Client: The target is Orf2 of the putative Pseudomonas prophage PSSB64-02. What site does my antibody Fv cover?

Target: MTGLDPLADWNRRIDDRGSFLAEPEQHRQRLIDLARAALTEGQVCSEEFGEMLELLDCAKIWAEVELAEAEEIGLFVGRTPGEGK

Starting Fv: VH: EVQLVQSGAEVKKPGASVKVSCKASGYSVRIFEIHWVRQAPGQGLEWIGGILPLFGEIKYRQKFQGRVTMTADTSTSTVYMELSSLRSEDTAVYYCARFLQISGPGTHVVASKVWGQGTLVTVSS VL: DVQVTQSPSSLSASVGDRVTITCRSSQSLQDSNGNNYLSWYLHKPGKAPQLLIYEGSSRVSGVPDRFSGSGSGTDFTLTISSLQPEDFATYYCMQGYDYPFTFGQGTKVEIK

Computed backbone of the complex, before any changes:
């Protein structure tokens, strides 16, 4: 059923820091799909869609930088990034 | 590597305001969770509040609510902490620090490795 | 608010001594996954605080192995196994479990 609300789902998931940290690129791709669906269904315009993609790029970078800092202090010694978060 | 560079020392009179800056290097300040911690003479470290611009998150310690404002300017990669209605008890070294929150949903902080150099604010009549 | 209390407030020790500092929290700092949100910092006048230990017992990469952390839940200990001249400083624990984040009052370690 494609009658779900892609924009509402996007809004809920954009704040899911755990999923961004566990799988930065995969979570970004899932939200791109939701943003594209929202554009296709007329919930957002092209400019809003571009802003959503820019936000997703920033959130992916945020997650990657958080994970890099954690690795630098040694947090992942003996465990896989994203695992058990 | 991320570095945080703060503005210089300030001397203020009681009742004034002070605005301390914290410039991030390496990446836009938009993606950093920046917190402010102060140390008054002869006292320990005291958390004031924090800001994470990416997710629109701002939190203040209750005793500073109404007197403190934290903002970010992504064009200059700088966060600011403004403290108003200054009193002599606000004399302190003010630090900005990057807090690391890599646990799942919630407000938990693992640690803070990256700190600014500190800004002395002196409030004297 | 979560309060953390350090002891002792100060101590004097000689190079080579074993030093132990404790931090007690008013509530558990452990989450449902068993992670403890307690970190230890070294602070010298005119310098920014330096992170030593995170998650109660994990040593930051590059910190000398004479520094160790132990404990869980509400009771935590920082140990310096053989005190060096550069270790005189004030040490703080910080709880990162919940707002407002709080520090212990500090422990000043003075070299005799």
């Amino acid at each position: 059923m494609t009658g779900l609300d892609p924009l509402a789902d996007w809004n809920r998931r954009i704040d899911d820091r755990g999923s961004f940290l566990a799988e930065p690129e995969q979570h970004r791709q899932r939200l791109i799909d939701l943003a594209r669906a929202a554009l296709t269904e007329g919930q957002v315009c092209s400019e809003e869609f571009g802003e959503m993609l820019e936000l997703l790029d920033c959130a992916k970078i945020w997650a990657e930088v958080e994970l890099a800092e954690a690795e630098e202090i040694g947090l992942f010694v003996g465990r896989t990034p994203g695992e058990g978060k | 590597e991320v570095q945080l560079v703060q503005s210089g020392a300030e001397v203020k009179k009681p009742g004034a305001s002070v605005k301390v800056s914290c410039k991030a290097s390496g990446y836009s300040v938009r993606i950093f969770e920046i917190h402010w911690v102060r140390q008054a003479p002869g006292q320990g470290l005291e958390w004031i509040g924090g800001i994470l611009p990416l997710f629109g998150e701002i939190k203040y310690r209750q005793k500073f609510q109404g007197r403190v404002t934290m903002t970010a300017d992504t064009s200059t990669s700088t966060v600011y902490m403004e403290l108003s209605s200054l009193r002599s008890e606000d004399t302190a070294v003010y630090y900005c620090a990057r807090f690391l929150q890599i646990s799942g949903p919630g407000t938990h902080v693992v640690a803070s490795k990256v700190w600014g150099q500190g800004t002395l604010v002196t409030v004297s009549s | 608010d979560v309060q953390v209390t350090q002891s002792p407030s100060s101590l004097s020790a000689s190079v080579g001594d074993r030093v132990t500092i404790t931090c007690r929290s008013s509530q558990s700092l452990q989450d449902s996954n068993g992670n403890n949100y307690l970190s230890w910092y070294l602070h010298k006048p005119g310098k920014a605080p330096q992170l030593l230990i995170y998650e109660g017992s994990s040593r930051v990469s590059g910190v000398p192995d004479r520094f160790s952390g132990s404990g869980s839940g509400t009771d935590f200990t920082l140990t310096i196994s053989s005190l060096q001249p550069e270790d005189f400083a004030t040490y703080y624990c910080m709880q990162g479990y919940d707002y407002p984040f709080t520090f212990g009052q500090g422990t000043k370690v003075e070299i005799k």

Consultant: A mostly helical one: hydrophobic around W62 and I73, acidic at E66, E69 and E72, and basic at R17. The complexes are models, so every binding outcome is a prediction rather than a measurement. Numbering is sequential along each chain. Antibody residues are marked heavy or light; the rest are the target's.

Client: The first mutant has heavy I31Y and light N35R. The isoleucine rests on I61, W62 and V65; the asparagine grazes R79. Is it predicted to bind more strongly than our starting baseline, or more weakly?

Consultant: More weakly. Neither new side chain is placed reliably, so the contacts offer no explanation.

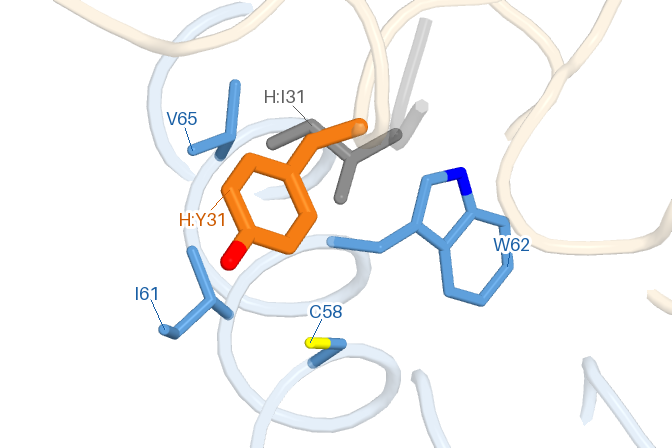
Heavy I31Y, with the old side chain gray, the new one orange, and target C58, I61, W62 and V65 blue. The close-ups each come from a single predicted structure, whose polar contacts are dashed; the text follows the consensus of the predictions, so the two can differ.

Client: Heavy E33Y replaces a salt bridge partner of R17, and light S61Y a serine hydrogen-bonded to I73's backbone. Your predicted verdict: help, hindrance or neither?

Consultant: Neither, really. That bridge goes, as does one from light E55 to R79. Light Y61 keeps the backbone-to-backbone bond with I73, which probably needs no particular side chain.

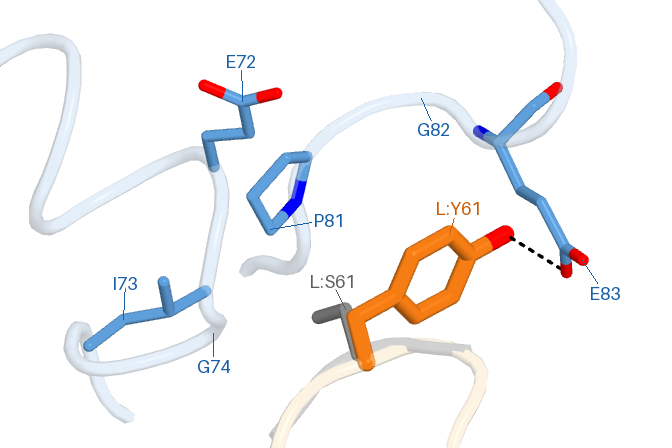
Light S61Y near target E72, I73 and G74.

Client: Heavy L54 lies against L55, C58, A59 and W62. Does heavy L54V disrupt the modelled association?

Consultant: No, it promotes it, and this becomes the baseline. Valine keeps all but L55. Heavy F32 gains V65 and heavy F55 gains A59, though polar contacts with R17 thin out. A shorter side chain may let its neighbours settle closer.

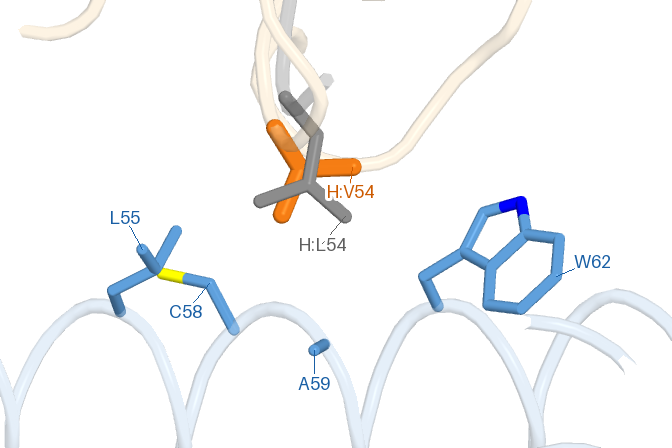
Heavy L54V beside target L55, C58, A59 and W62.

Client: Heavy R30 leans on C58. With heavy R30I, would predicted binding suffer?

Consultant: No, it would hold steady. Isoleucine also meets C58, so the charge seems dispensable. The baseline stays, as only improvements carry forward.

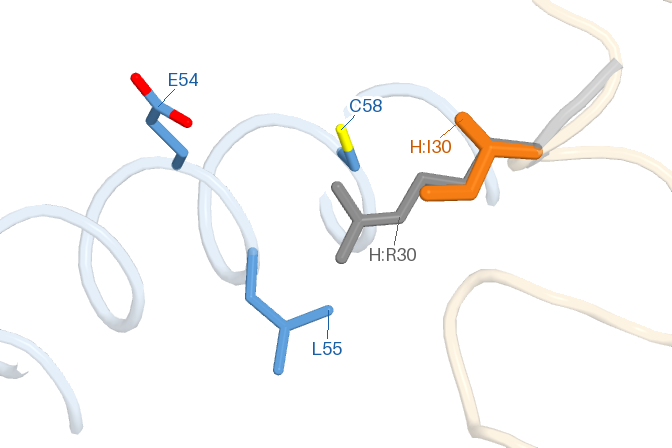
Heavy R30I near target E54, L55 and C58.

Client: Light S61 now hydrogen-bonds to E72's backbone. Should I expect light S61H to bind more strongly or more weakly?

Consultant: Neither; it comes out about equal. Histidine only brushes E72 and I73, suggesting that the serine's bond adds little.

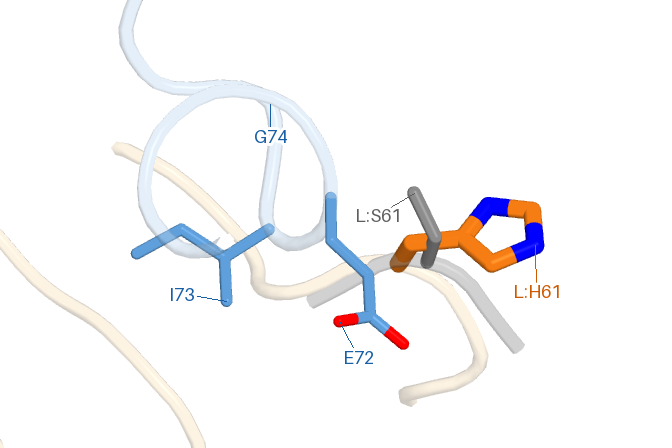
Light S61H beside target E72, I73 and G74.

Client: Heavy L52 grazes R17 and W62, while heavy L100 sits on E66, E69 and A70. Are heavy L52F and heavy L100F together a predicted help or hindrance?

Consultant: A hindrance. Heavy F52 presses against R17 and W62, and heavy F100 shifts to E69 and I73. Heavy V54 loses W62 and heavy K113 its salt bridge to E72, so the added bulk may displace neighbours.

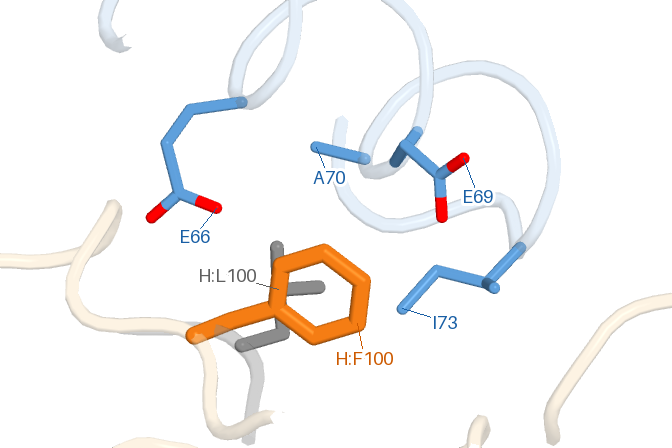
Heavy L100F among target E66, E69, A70 and I73.

Client: Heavy I31 covers C58, I61, W62 and V65; heavy R98 forms salt bridges with E66 and E69. Does heavy I31V with heavy R98K disrupt the computed association?

Consultant: No, association is promoted, and both join the baseline. Valine gives up V65, lysine keeps both bridges, and heavy I102 gains L67. Trimmer side chains may fit the helix better, but neither replacement can take the credit alone.

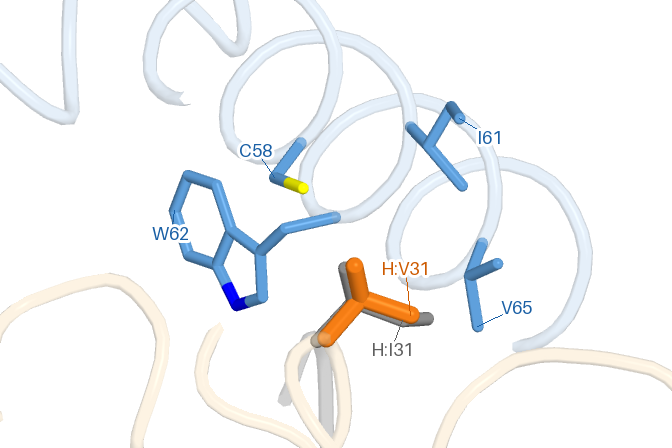
Heavy I31V against target C58, I61, W62 and V65.

Client: Suppose heavy K98R restores arginine at those bridges, and light V60L enlarges a valine touching I73. Would modelled binding suffer?

Consultant: Yes, it would. Both positions keep their partners, but light S61 loses its backbone-to-backbone bond with I73, and heavy K113 leaves I73 too. Crowding there is plausible, though arginine may contribute.

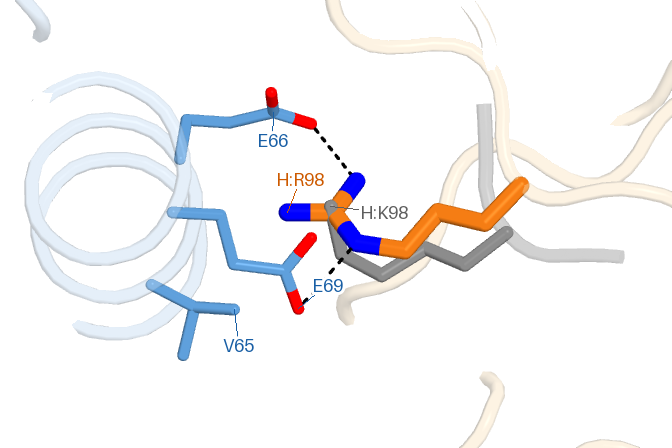
Heavy K98R near target V65, E66 and E69.

Client: Heavy V31 touches C58, I61 and W62. Light Y54, in the framework, lies on I73 and L75 and hydrogen-bonds to the backbone of G74 and L75. Is heavy V31Y with light Y54H predicted to be stronger or weaker?

Consultant: Weaker. Heavy Y31 misses W62. Histidine keeps the packing but bonds to I73's backbone instead, while light S61 loses its bonds there. Either change could be responsible.

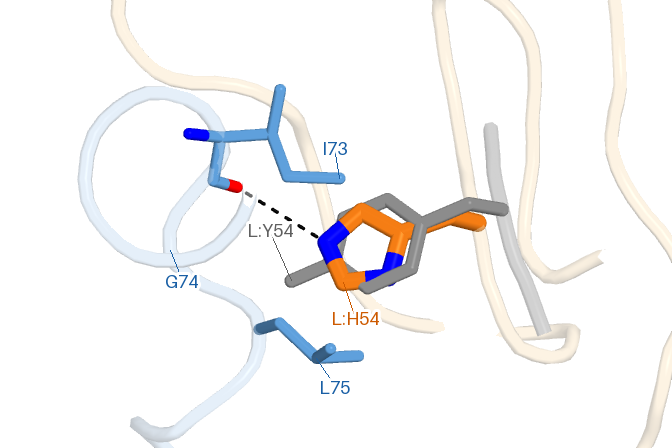
Light Y54H beside target I73, G74 and L75.

Client: Heavy G104L and heavy H108S change two CDR-H3 residues with no lasting target contact. What is the predicted verdict?

Consultant: A help, and both enter the baseline. Leucine reaches L21 and A22, serine skims L75, and heavy T107 takes over L75 from heavy I102. Covering more hydrophobic surface is a likely reason, though the replacements are not separated.

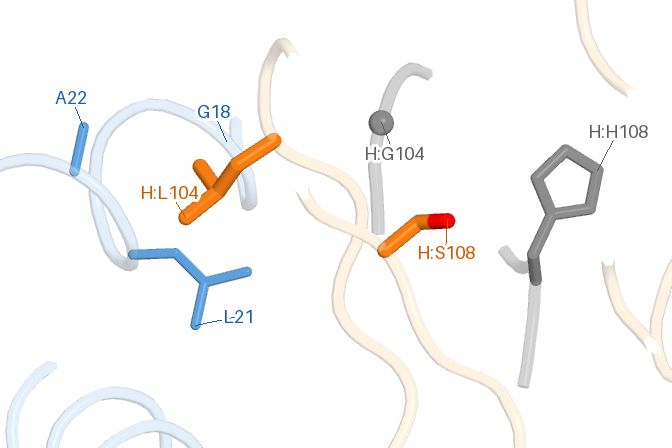
Heavy G104L and heavy H108S with target G18, L21 and A22.

Client: Does pairing heavy R30I, at the C58 contact, with heavy K98V, at the bridges to E66 and E69, disrupt the modelled association?

Consultant: Yes, it does. Isoleucine keeps C58, but valine hardly reaches E69, and heavy K113 loses its E72 bridge. Since heavy R30I alone is neutral on an earlier baseline, losing lysine is the likelier cause.

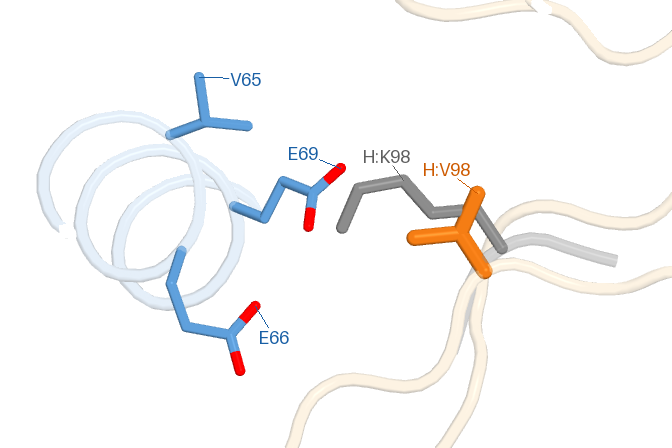
Heavy K98V near target V65, E66 and E69.

Client: Heavy F32 rests on V65. Would predicted binding suffer with heavy F32T?

Consultant: No, it would stay about level. Threonine makes no consistent contact, so the ring's contribution appears minor.

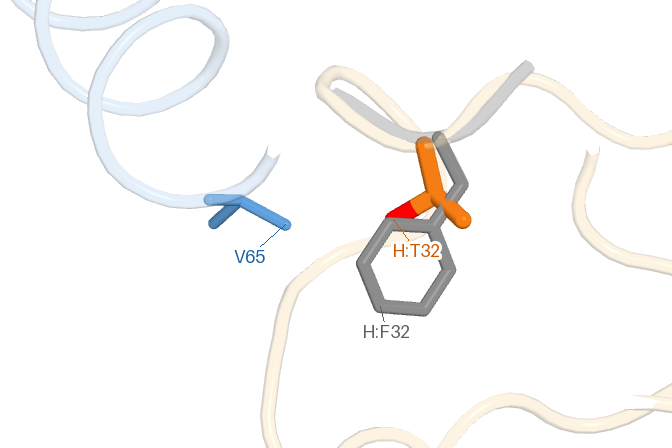
Heavy F32T beside target V65.

Client: Heavy S103 just brushes L21, and light V60 meets I73. Do you expect a stronger or weaker binder from heavy S103D with light V60Y?

Consultant: A weaker one. Tyrosine stays on I73, aspartate finds no stable partner, and heavy L104 loses L21 and A22. CDR-H3 may be shifting in response to either replacement.

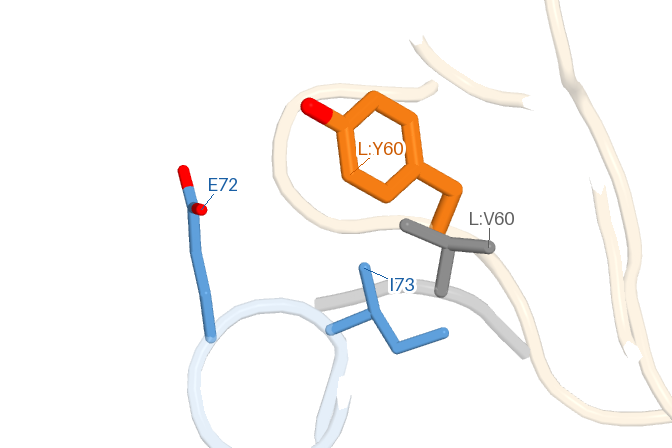
Light V60Y near target E72 and I73.

Client: And heavy K98L alone, replacing the lysine that bridges E66 and E69: a computed help, hindrance or neither?

Consultant: A hindrance. Leucine lies against E69 but cannot form salt bridges. This is the clearest sign that the acidic pair wants a positive partner.

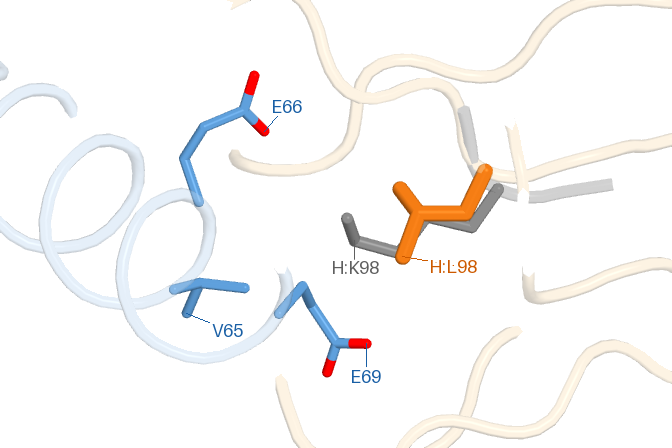
Heavy K98L facing target V65, E66 and E69.

Client: Heavy V54 sits on C58, A59 and W62, and light V60 on I73. Does heavy V54F with light V60F disrupt the predicted association?

Consultant: Yes, severely. Both rings keep those partners, and heavy F54 adds L55, so the contacts don't explain the drop. The rings may simply be too bulky.

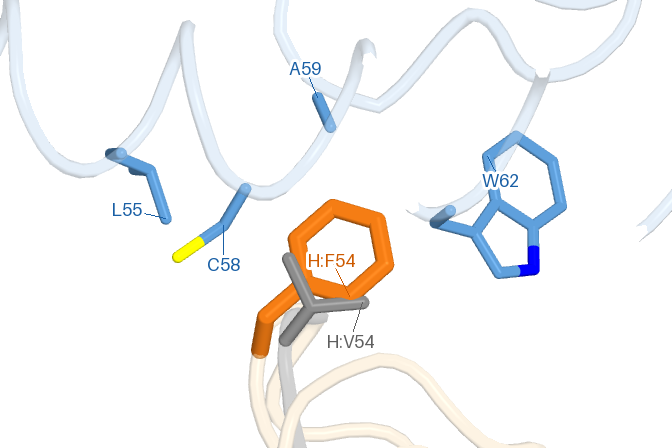
Heavy V54F against target L55, C58, A59 and W62.

Client: Take heavy K98R, at the acidic pair, with heavy L100N, whose leucine covers E66, E69 and A70. Would modelled binding suffer?

Consultant: Yes. Arginine keeps the bridges, while asparagine hydrogen-bonds to E69 and touches L75 but leaves E66 and A70. Heavy V31 also loses C58 and I61. The new bond may not repay the lost packing, though arginine could share the blame.

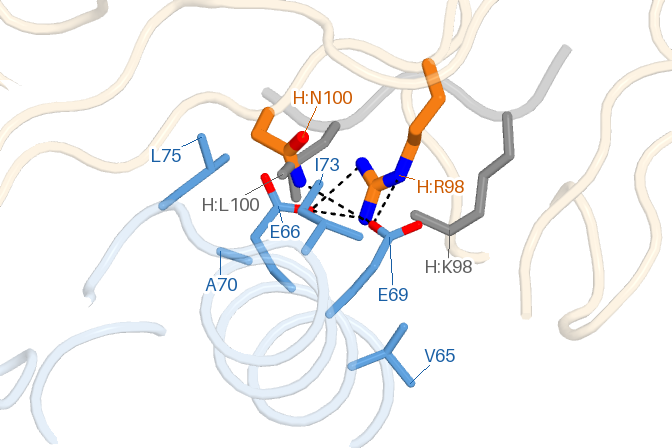
Heavy L100N and heavy K98R with target E66, E69, A70 and L75.

Client: Heavy Q101 has a backbone hydrogen bond to E66, and light V60 touches I73. Is heavy Q101R with light V60A expected to bind more strongly or more weakly?

Consultant: Neither; it is roughly equivalent. Arginine keeps the backbone bond but approaches the similarly charged R17, and alanine scarcely reaches I73. The contacts leave this tolerance unexplained.

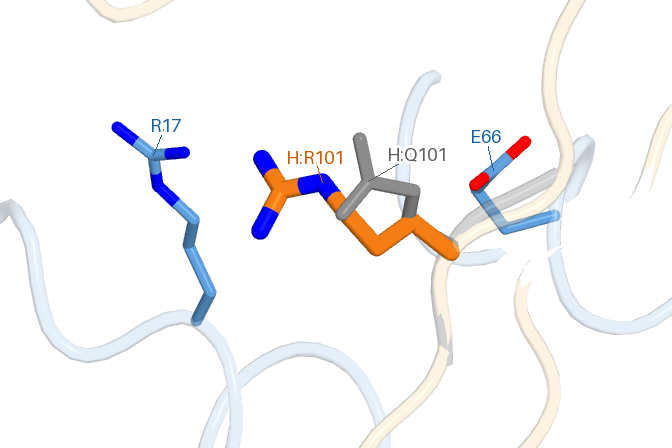
Heavy Q101R near target R17 and E66.

Client: Which design comes out best overall?

Consultant: The one with heavy-chain replacements I31V, L54V, R98K, G104L and H108S. It is predicted to bind far better than the start, with a confidently modelled interface.

Its sequence: VH: EVQLVQSGAEVKKPGASVKVSCKASGYSVRVFEIHWVRQAPGQGLEWIGGILPVFGEIKYRQKFQGRVTMTADTSTSTVYMELSSLRSEDTAVYYCAKFLQISLPGTSVVASKVWGQGTLVTVSS VL: DVQVTQSPSSLSASVGDRVTITCRSSQSLQDSNGNNYLSWYLHKPGKAPQLLIYEGSSRVSGVPDRFSGSGSGTDFTLTISSLQPEDFATYYCMQGYDYPFTFGQGTKVEIK

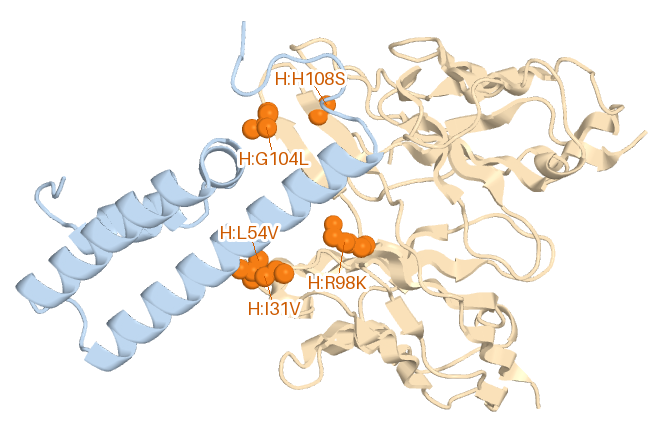
The final complex, with the target pale blue, the binder pale orange, and side chains that differ from the start as orange spheres.

Client: So what does this target want from a binder?

Consultant: The predictions favor compact hydrophobic side chains against the helix from C58 to W62: valine at heavy 54 and, less certainly, heavy 31. They favor a positive charge at heavy 98 for E66 and E69, probably lysine. Paired replacements also point to leucine at heavy 100, leucine at heavy 104 for L21 and A22, and tyrosine at light 54 along I73 to L75. Heavy F55 on W62, heavy E57 at R17 and heavy K113 at E72 also line the interface, but are never varied.

The predictions argue against a hydrophobic residue at heavy 98. Larger side chains at heavy 31, heavy 54, heavy 100 and light 60 also look best avoided, though most of that evidence comes from double mutants. Heavy 30, heavy 32 and light 61 appear more forgiving.